The target is a bacterial CheW-like domain-containing protein: MKVTPRTLEAAQEAEALELLERRASRLREQGENTVEEAVHWIAEFPLGEERYALSLESLRAALPLKMVSPVPLSAPHVVGVLRFQGQVLAALSLASLLGGHGWRQDPAVLLVVDRGDGELCALDCEAIPRPTTLPMSAVEAARVRAEGAVMEVFTQDRQLIHLIDLKRLFSATRGTGARHAR

The starting design is a helical minibinder of 66 residues: DYEALELAMFDFMVNSDSEVIKKVAKVMIAAEEEGLSPEEIIEMLKEALSPEEFEEFMEILKKQQQ

Structure prediction before any mutation:
Amino acid sequence: MKVTPRTLEAAQEAEALELLERRASRLREQGENTVEEAVHWIAEFPLGEERYALSLESLRAALPLKMVSPVPLSAPHVVGVLRFQGQVLAALSLASLLGGHGWRQDPAVLLVVDRGDGELCALDCEAIPRPTTLPMSAVEAARVRAEGAVMEVFTQDRQLIHLIDLKRLFSATRGTGARHAR
Amino acid sequence: DYEALELAMFDFMVNSDSEVIKKVAKVMIAAEEEGLSPEEIIEMLKEALSPEEFEEFMEILKKQQQ
Repeated sequence: MKVTPRTLEAAQEAEALELLERRASRLREQGENTVEEAVHWIAEFPLGEERYALSLESLRAALPLKMVSPVPLSAPHVVGVLRFQGQVLAALSLASLLGGHGWRQDPAVLLVVDRGDGELCALDCEAIPRPTTLPMSAVEAARVRAEGAVMEVFTQDRQLIHLIDLKRLFSATRGTGARHAR
Repeated sequence: DYEALELAMFDFMVNSDSEVIKKVAKVMIAAEEEGLSPEEIIEMLKEALSPEEFEEFMEILKKQQQ
């Protein structure tokens, strides 16, 4: 078979496309061939100088901060309100909910979260979170040790991640004064 | 817009199963580490996702850009 200059160029393009496909295929294969420990998917983000995270399963959306409308005379932890999927949600300061003091905040996004009972709200966040995993065993151990809404989980490289338990966070916010009457 | 692309990737990922989460997370990490352009990111997603998954992602992206 004779190869012309155009035929050679087409073969080079096909080879480049094949290499790109092999790269993508290798990514899929890595996930299948690894012996997996049970993992907990998280969304990690900075808050002050610390690494914080939310369980990925609690997240419903990430939205631009510009969607929030301020509410005059609202509580200090209330950033405002937004419309999401036909509902009006409260947008809350995550730093304020955690009892943050003196933190410089420059929020850029809103995270729509499930508070643990199907009720939604939005939390401000400085950046779009990064997805990653923690070993489920480490999360469970941190949950048993935790005295509040923040579980301190150490990664394999000995870094500390503050994993927020939204159910505890919002129960602690209400639990100082309210219980449902039957 | 790169911000719209990042939001669309995250929004798509949080509404997906664990296998799609792994695929999208790897693309997000590679994009940051290698400084990929939006076009390069979209091409990696197209190769990593099924055609149906990629179409769903592109619908989310189009809404973010409106």

The binder's first helix lies across a largely nonpolar patch of the target that includes Leu56, Leu59, Ala62, Pro64, Ile128 and Pro129. Its second helix covers target Trp41 and Pro131 and forms salt bridges with target Arg23 and Arg130. All structures and outcomes here are computed, not measured. Each mutant is compared with the parent, the best design so far.

## Mutant 1: positions 7, 10 and 26

The binder changes are Leu7 to Arg, Phe10 to Met and Lys26 to Asp. Leu7 and Phe10 share target Ala62 and Ile128, while Lys26 touches target Leu27. The predicted outcome is a steep decline in binding. No reliable complex emerges. Putting arginine's charge on a nonpolar patch is a plausible cause, though the changes cannot be separated here.

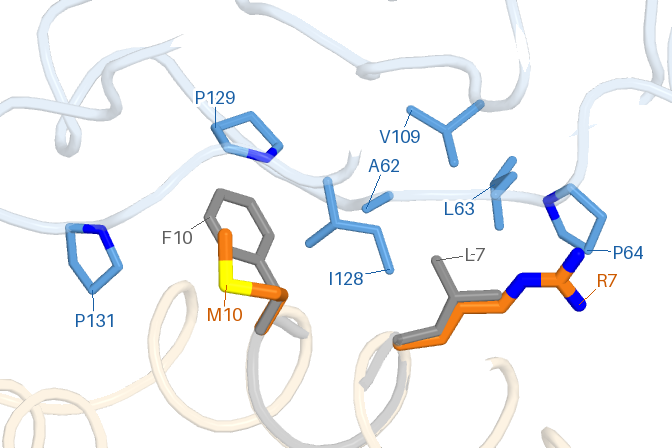
Leu7 to Arg and Phe10 to Met on the parent's pose near target Ala62 and Ile128, with old side chains gray, new ones orange and target residues blue. Each close-up shows one of several predicted models, with close polar atoms joined by dashes; the text counts only contacts that most of the models share.

## Mutant 2: positions 13 and 47

Binder Met13, which rests on target Pro131, becomes Arg, and binder Glu47, near the like charge of target Glu21, becomes Asn. The mutant is predicted to fall far short of the parent. Its placement is uncertain. Relieving repulsion should be harmless, so suspicion falls on arginine replacing a nonpolar contact.

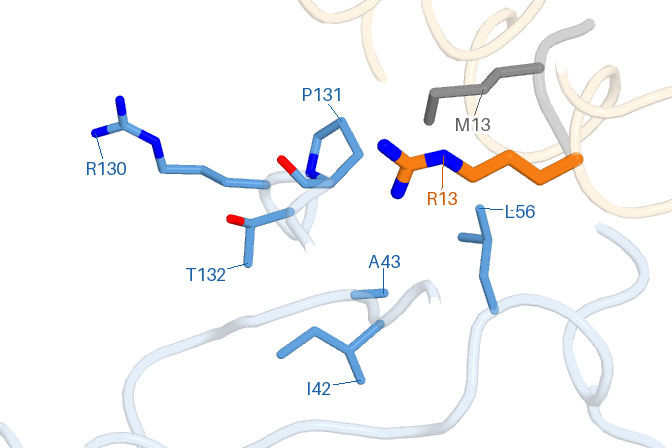
Met13 to Arg on the parent's pose, near target Leu56 and Pro131.

## Mutant 3: position 10

Phe10 to Met now comes alone, replacing a ring that touches target Ala43, Leu59, Ala62, Ile128 and Pro129. It is expected to leave binding about as is. Methionine keeps target Ala62 and Pro129 and reaches Arg130, so a flexible nonpolar chain apparently suffices. This change alone does not explain mutant 1.

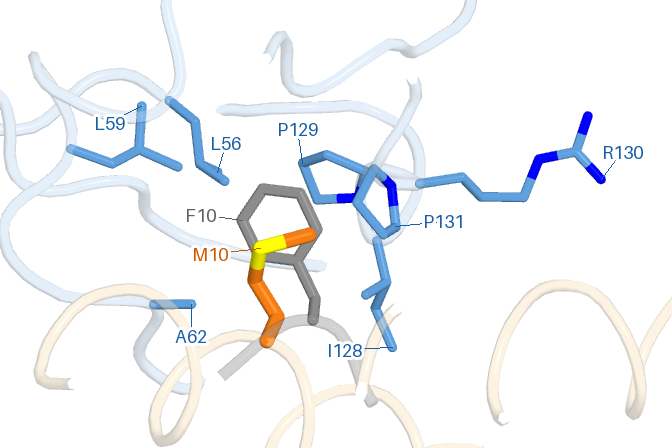
Phe10 to Met among target Leu59, Ala62, Ile128 and Pro129.

## Mutant 4: position 14

Binder Val14, lying against target Leu56 and Leu59, becomes Glu. The computed result is a decline in binding. The model finds no dependable pose, probably because a carboxylate between leucines gives up water without gaining a partner.

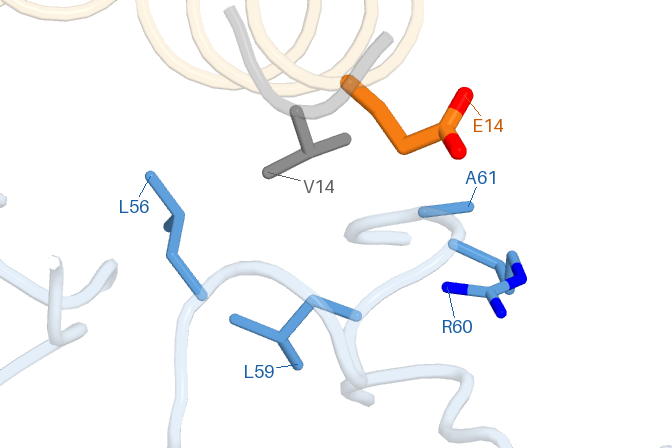
Val14 to Glu on the parent's pose, beside target Leu56 and Leu59.

## Mutant 5: positions 22 and 25

The changes are Lys22 to Tyr and Ala25 to Ile. Both old residues touch target Trp41, and Ala25 also meets target Pro131. With these in place, the binder is predicted to underperform the parent. Docking becomes uncertain. Isoleucine may be too bulky where alanine fits, although tyrosine could also contribute.

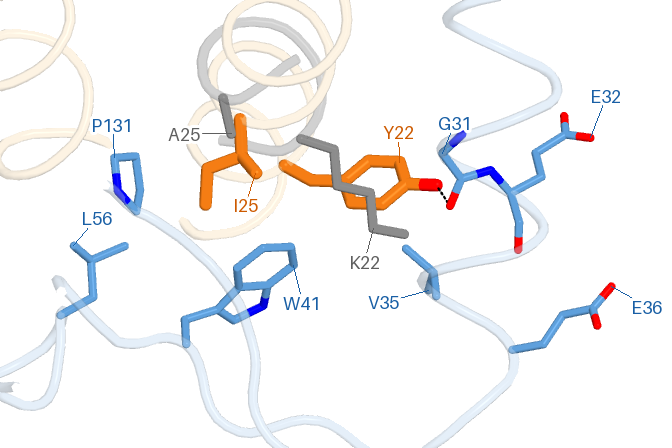
Lys22 to Tyr and Ala25 to Ile near target Trp41 and Pro131.

## Mutant 6: position 21

Ile21 to Thr replaces a binder side chain that contacts target Trp41 and Leu56. This is expected to improve binding, and the mutant becomes the parent. Threonine only grazes target Leu56, but new contacts appear elsewhere: binder Phe10 with target Leu111, binder Met13 with target Leu56, and binder Lys26 with target Trp41. The smaller residue may let its neighbours settle more closely.

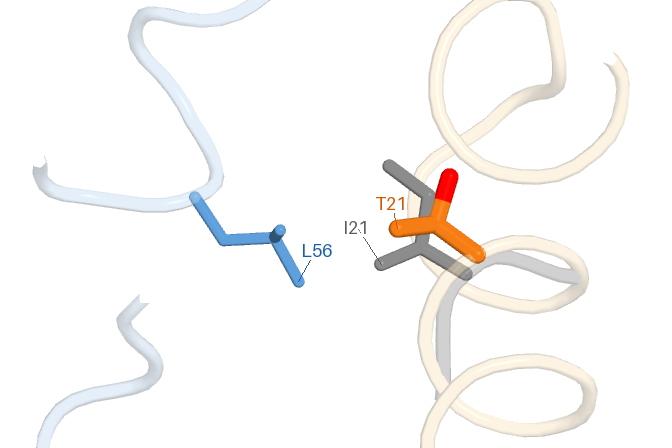
Ile21 to Thr beside target Leu56, with the old binder overlaid on the new pose.

## Mutant 7: positions 25 and 32

Binder Ala25, against target Trp41 and Pro131, becomes Met, and binder Glu32, salt-bridged to target Arg130, becomes Asp. The prediction is a large drop in binding. No convincing pose remains. Aspartate preserves the charge, so crowding at position 25 seems the likelier cause.

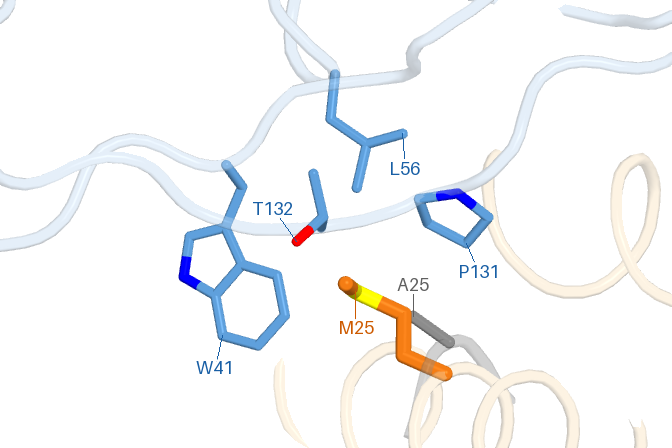
Ala25 to Met near target Trp41 and Pro131.

## Mutant 8: positions 6 and 32

Glu6 to Ala trims a side chain touching target Ile128, and Glu32 to Val removes the partner of target Arg130. The mutant is modelled as binding far less well than the parent. It lacks a settled pose, perhaps because it loses packing and an acidic partner together.

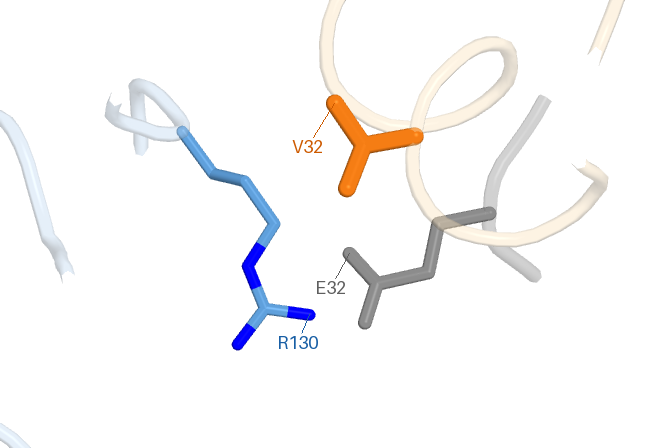
Glu32 to Val beside target Arg130.

## Mutant 9: positions 40 and 47

In the binder's third helix, Glu40 becomes Lys and Glu47 becomes Asp. They touch target Leu20 and Glu21, respectively. The pair is expected to weaken binding. Neither new residue holds a lasting contact with the target. Those lost contacts may matter, as may adding lysine near an arginine-rich target helix.

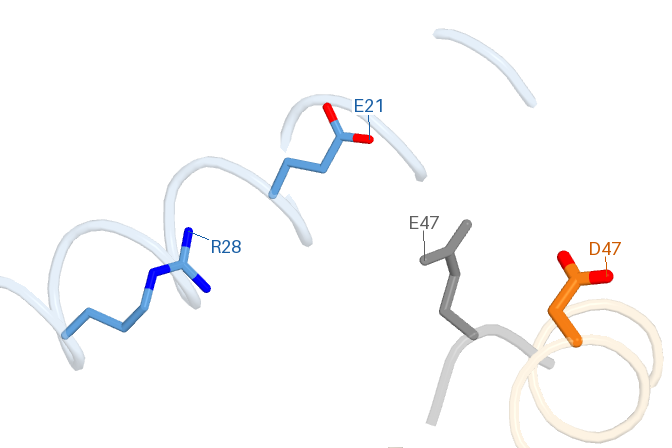
Glu47 to Asp near target Glu21 and Arg28.

## Mutant 10: positions 29, 32 and 34

The changes are Ile29 to Val, Glu32 to Val and Glu34 to Trp. Ile29 touches target Trp41, Pro131 and Thr132, while the glutamates pair with target Arg130 and Arg23. The predicted outcome is a decline in binding. Val29 just brushes target Pro131, Val32 still touches target Arg130, and Trp34 meets target Leu19. These nonpolar contacts probably fail to repay the lost salt bridges and thinner packing.

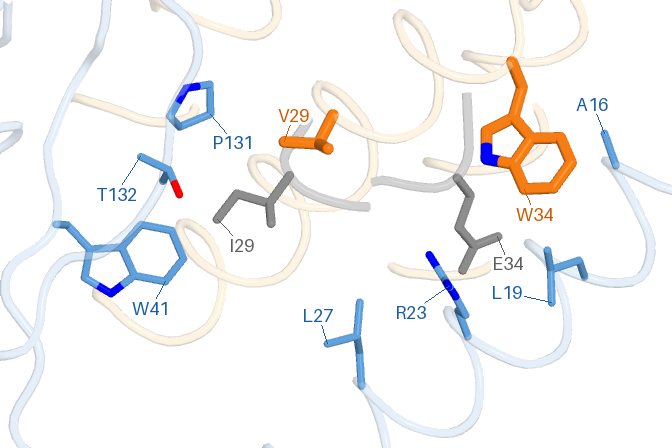
Ile29 to Val and Glu34 to Trp near target Leu19, Arg23 and Pro131.

## Mutant 11: positions 6 and 29

Binder Glu6, on target Ile128, becomes Tyr, and binder Ile29, on target Trp41, Pro131 and Thr132, becomes Gln. The mutant is predicted to roughly match the parent. Tyrosine keeps the old contact, while glutamine only skims its neighbours. The pose shifts, and binder Glu34 loses its salt bridge to target Arg23, suggesting that this bridge is dispensable.

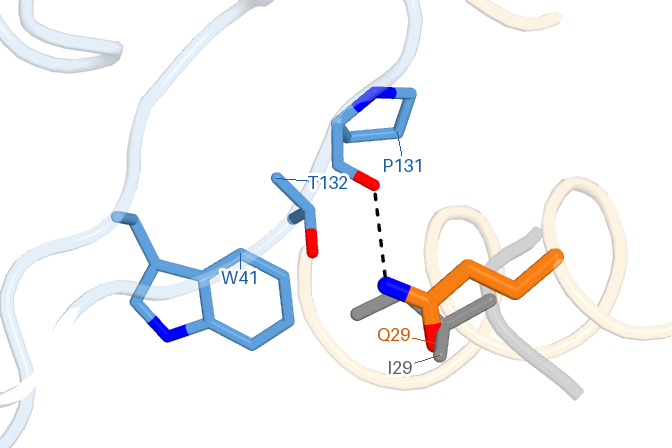
Ile29 to Gln near target Trp41, Pro131 and Thr132.

## Mutant 12: positions 25, 34 and 36

The changes are Ala25 to Val, Glu34 to Lys and Leu36 to Phe. The old residues contact target Trp41 and Pro131, Arg23, and Leu20, respectively. Together the changes are expected to weaken binding greatly. The complex is poorly defined. Position 25 is again enlarged, and lysine may repel target Arg23, but neither effect is isolated.

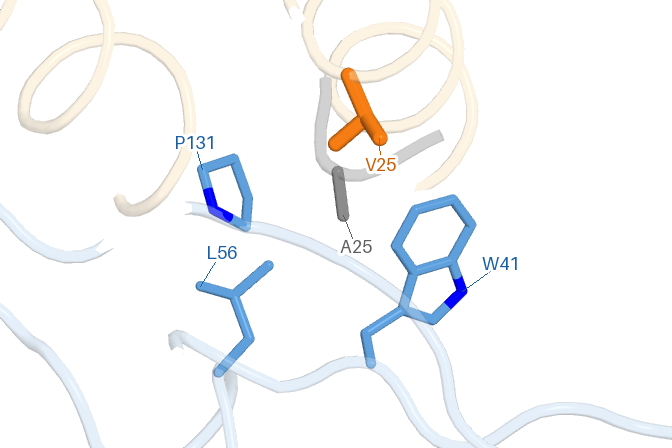
Ala25 to Val near target Trp41 and Pro131.

## Mutant 13: positions 14 and 34

Binder Val14, now touching target Leu59 and Arg60, becomes Thr, and binder Glu34, paired with target Arg23, becomes Asp. Predicted binding declines sharply. No trustworthy pose is found. Threonine is shaped like valine but polar, so position 14 may need a nonpolar residue, consistent with mutant 4. The shorter acid could also contribute.

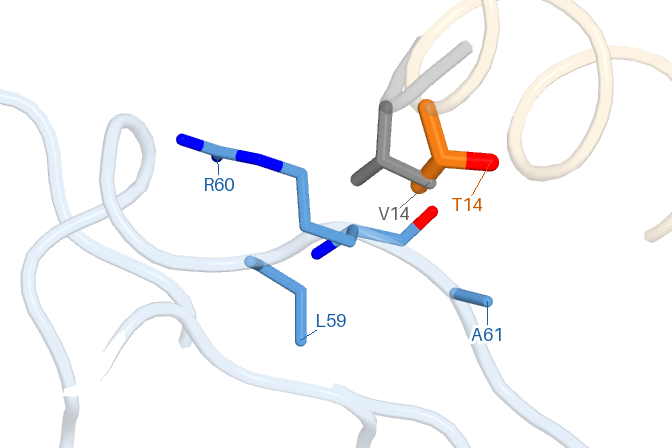
Val14 to Thr beside target Leu59 and Arg60.

## Mutant 14: position 26

Lys26 to Glu reverses the charge of a binder residue touching target Trp41. The modelled binding is about equal to the parent's. Glutamate rests on target Leu27 instead, and a few contacts elsewhere lapse. Tolerance of an acid here points further toward Leu7 to Arg as the trouble in mutant 1.

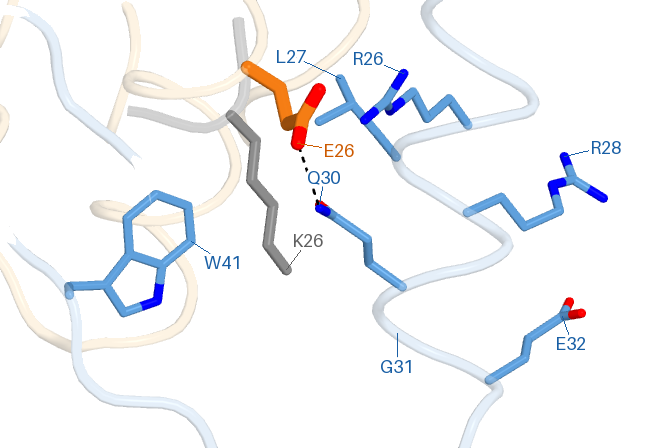
Lys26 to Glu near target Leu27 and Trp41.

## Mutant 15: position 34

Glu34 to Leu removes the binder's salt bridge to target Arg23. This is expected to leave binding much the same. Leucine still lies against that arginine, whose long nonpolar stem may make packing a fair substitute for charge pairing.

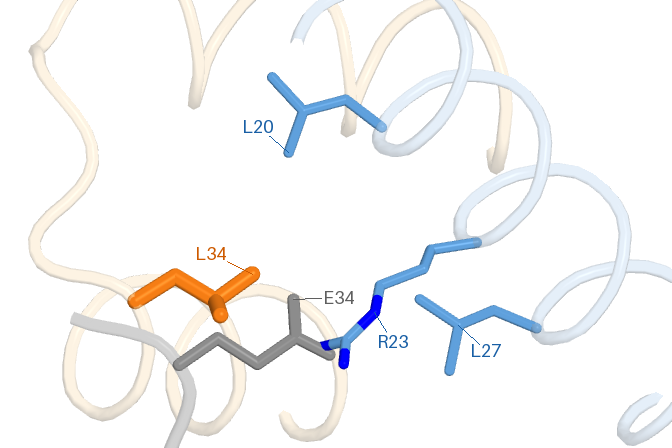
Glu34 to Leu near target Leu20, Arg23 and Leu27.

## Mutant 16: positions 11 and 32

Binder Asp11, with no regular target contact, becomes Asn, and binder Glu32, paired with target Arg130, becomes Asp. The predicted outcome is a large improvement, and both changes pass into the new parent. Asn11 hydrogen-bonds to the backbone of target Ala62, while Asp32 makes only light contact with target Arg130. Unlike aspartate, asparagine can donate a hydrogen bond, making it the likelier source of the gain, though it is not tested alone.

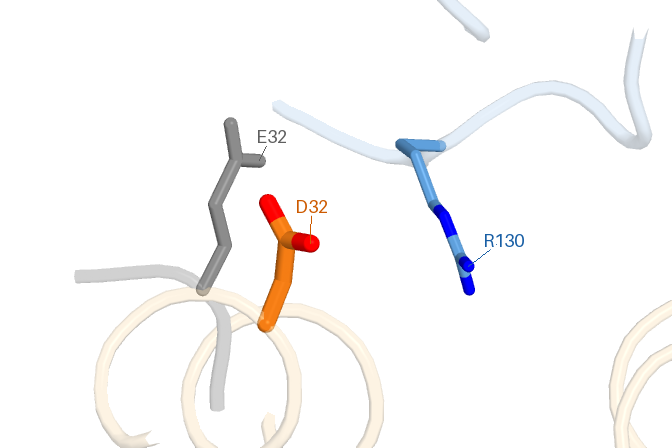
Glu32 to Asp beside target Arg130.

## Mutant 17: positions 6, 7 and 30

The changes are Glu6 to His, Leu7 to Phe and Ala30 to Leu. Glu6 touches target Ile128 and now pairs with Arg130, Leu7 touches target Ala62 and Ile128, and Ala30 has no stable contact. The mutant is predicted to outbind the parent and takes its place. His6 keeps target Ile128 without the salt bridge, Phe7 extends to target Leu63, Pro64 and Val109, and Leu30 reaches target Arg23. Broader nonpolar packing probably explains the shared gain.

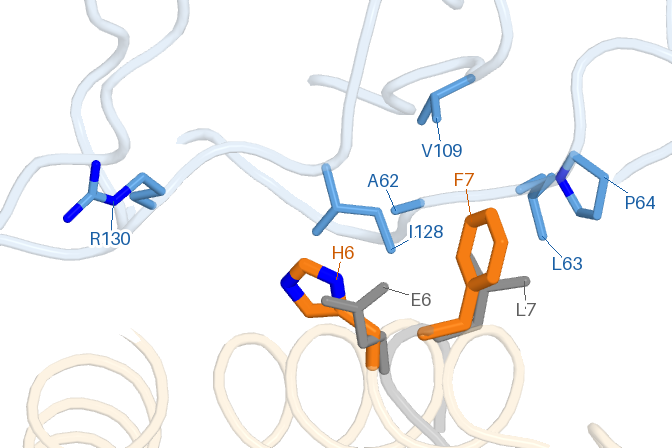
Leu7 to Phe and Glu6 to His near target Pro64, Val109 and Ile128.

## Mutant 18: positions 10, 11 and 30

The changes are Phe10 to Tyr, Asn11 to Gln and Leu30 to Tyr. Phe10 fills the patch around target Leu59 and Ile128, Asn11 bonds to target Ala62, and Leu30 touches target Arg23. They are expected to weaken binding greatly. Tyr10 gains a hydrogen bond to the backbone of target Pro129, and Tyr30 keeps the old contact. However, Gln11 loses the backbone bond, binder Met13 leaves target Leu56 and Pro131, and binder Val14 leaves target Leu59. The longer amide or added hydroxyl may unseat the first helix.

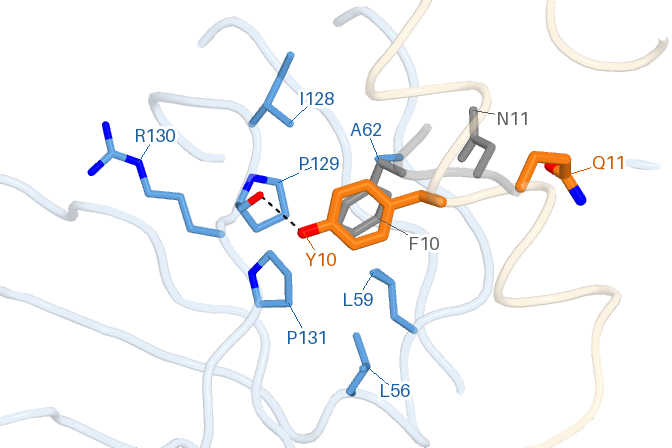
Phe10 to Tyr and Asn11 to Gln near target Leu59, Ala62 and Pro129.

## What this target wants

The best design is mutant 17, predicted to bind far better than the start: DYEALHFAMFNFMVNSDSEVTKKVAKVMILADEEGLSPEEIIEMLKEALSPEEFEEFMEILKKQQQ

It carries Glu6 to His, Leu7 to Phe, Asp11 to Asn, Ile21 to Thr, Ala30 to Leu and Glu32 to Asp.

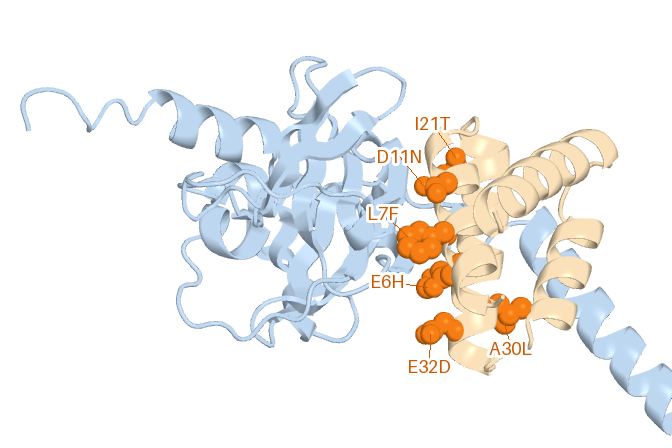
The whole final complex, with the target pale blue, the binder pale orange and changed side chains as orange spheres.

The predictions favor a nonpolar face on the binder's first helix: Phe at 7, Phe or Met at 10, Met at 13 and Val at 14, covering the target from Leu56 to Pro64 and around Ile128 and Pro131. Beside that face, binder Asn11 and Asn15 hydrogen-bond to the backbone of target Ala62 and Arg60.

On the second helix, they favor small residues near target Leu56 and Trp41, with Thr at 21 and Ala at 25. Binder Leu30 rests on target Arg23, and in the final model binder Asp32, Glu34 and Glu47 pair with target Arg130, Arg23 and Arg28. Position 26 accepts Lys or Glu, and position 34 accepts Leu.

The predictions argue against charge at binder positions 7, 13 and 14, a polar residue at 14, extra bulk at 25, a longer amide at 11 and loss of the acid at 32. Apart from Val14 to Glu, these warnings come from combined changes and remain inferences.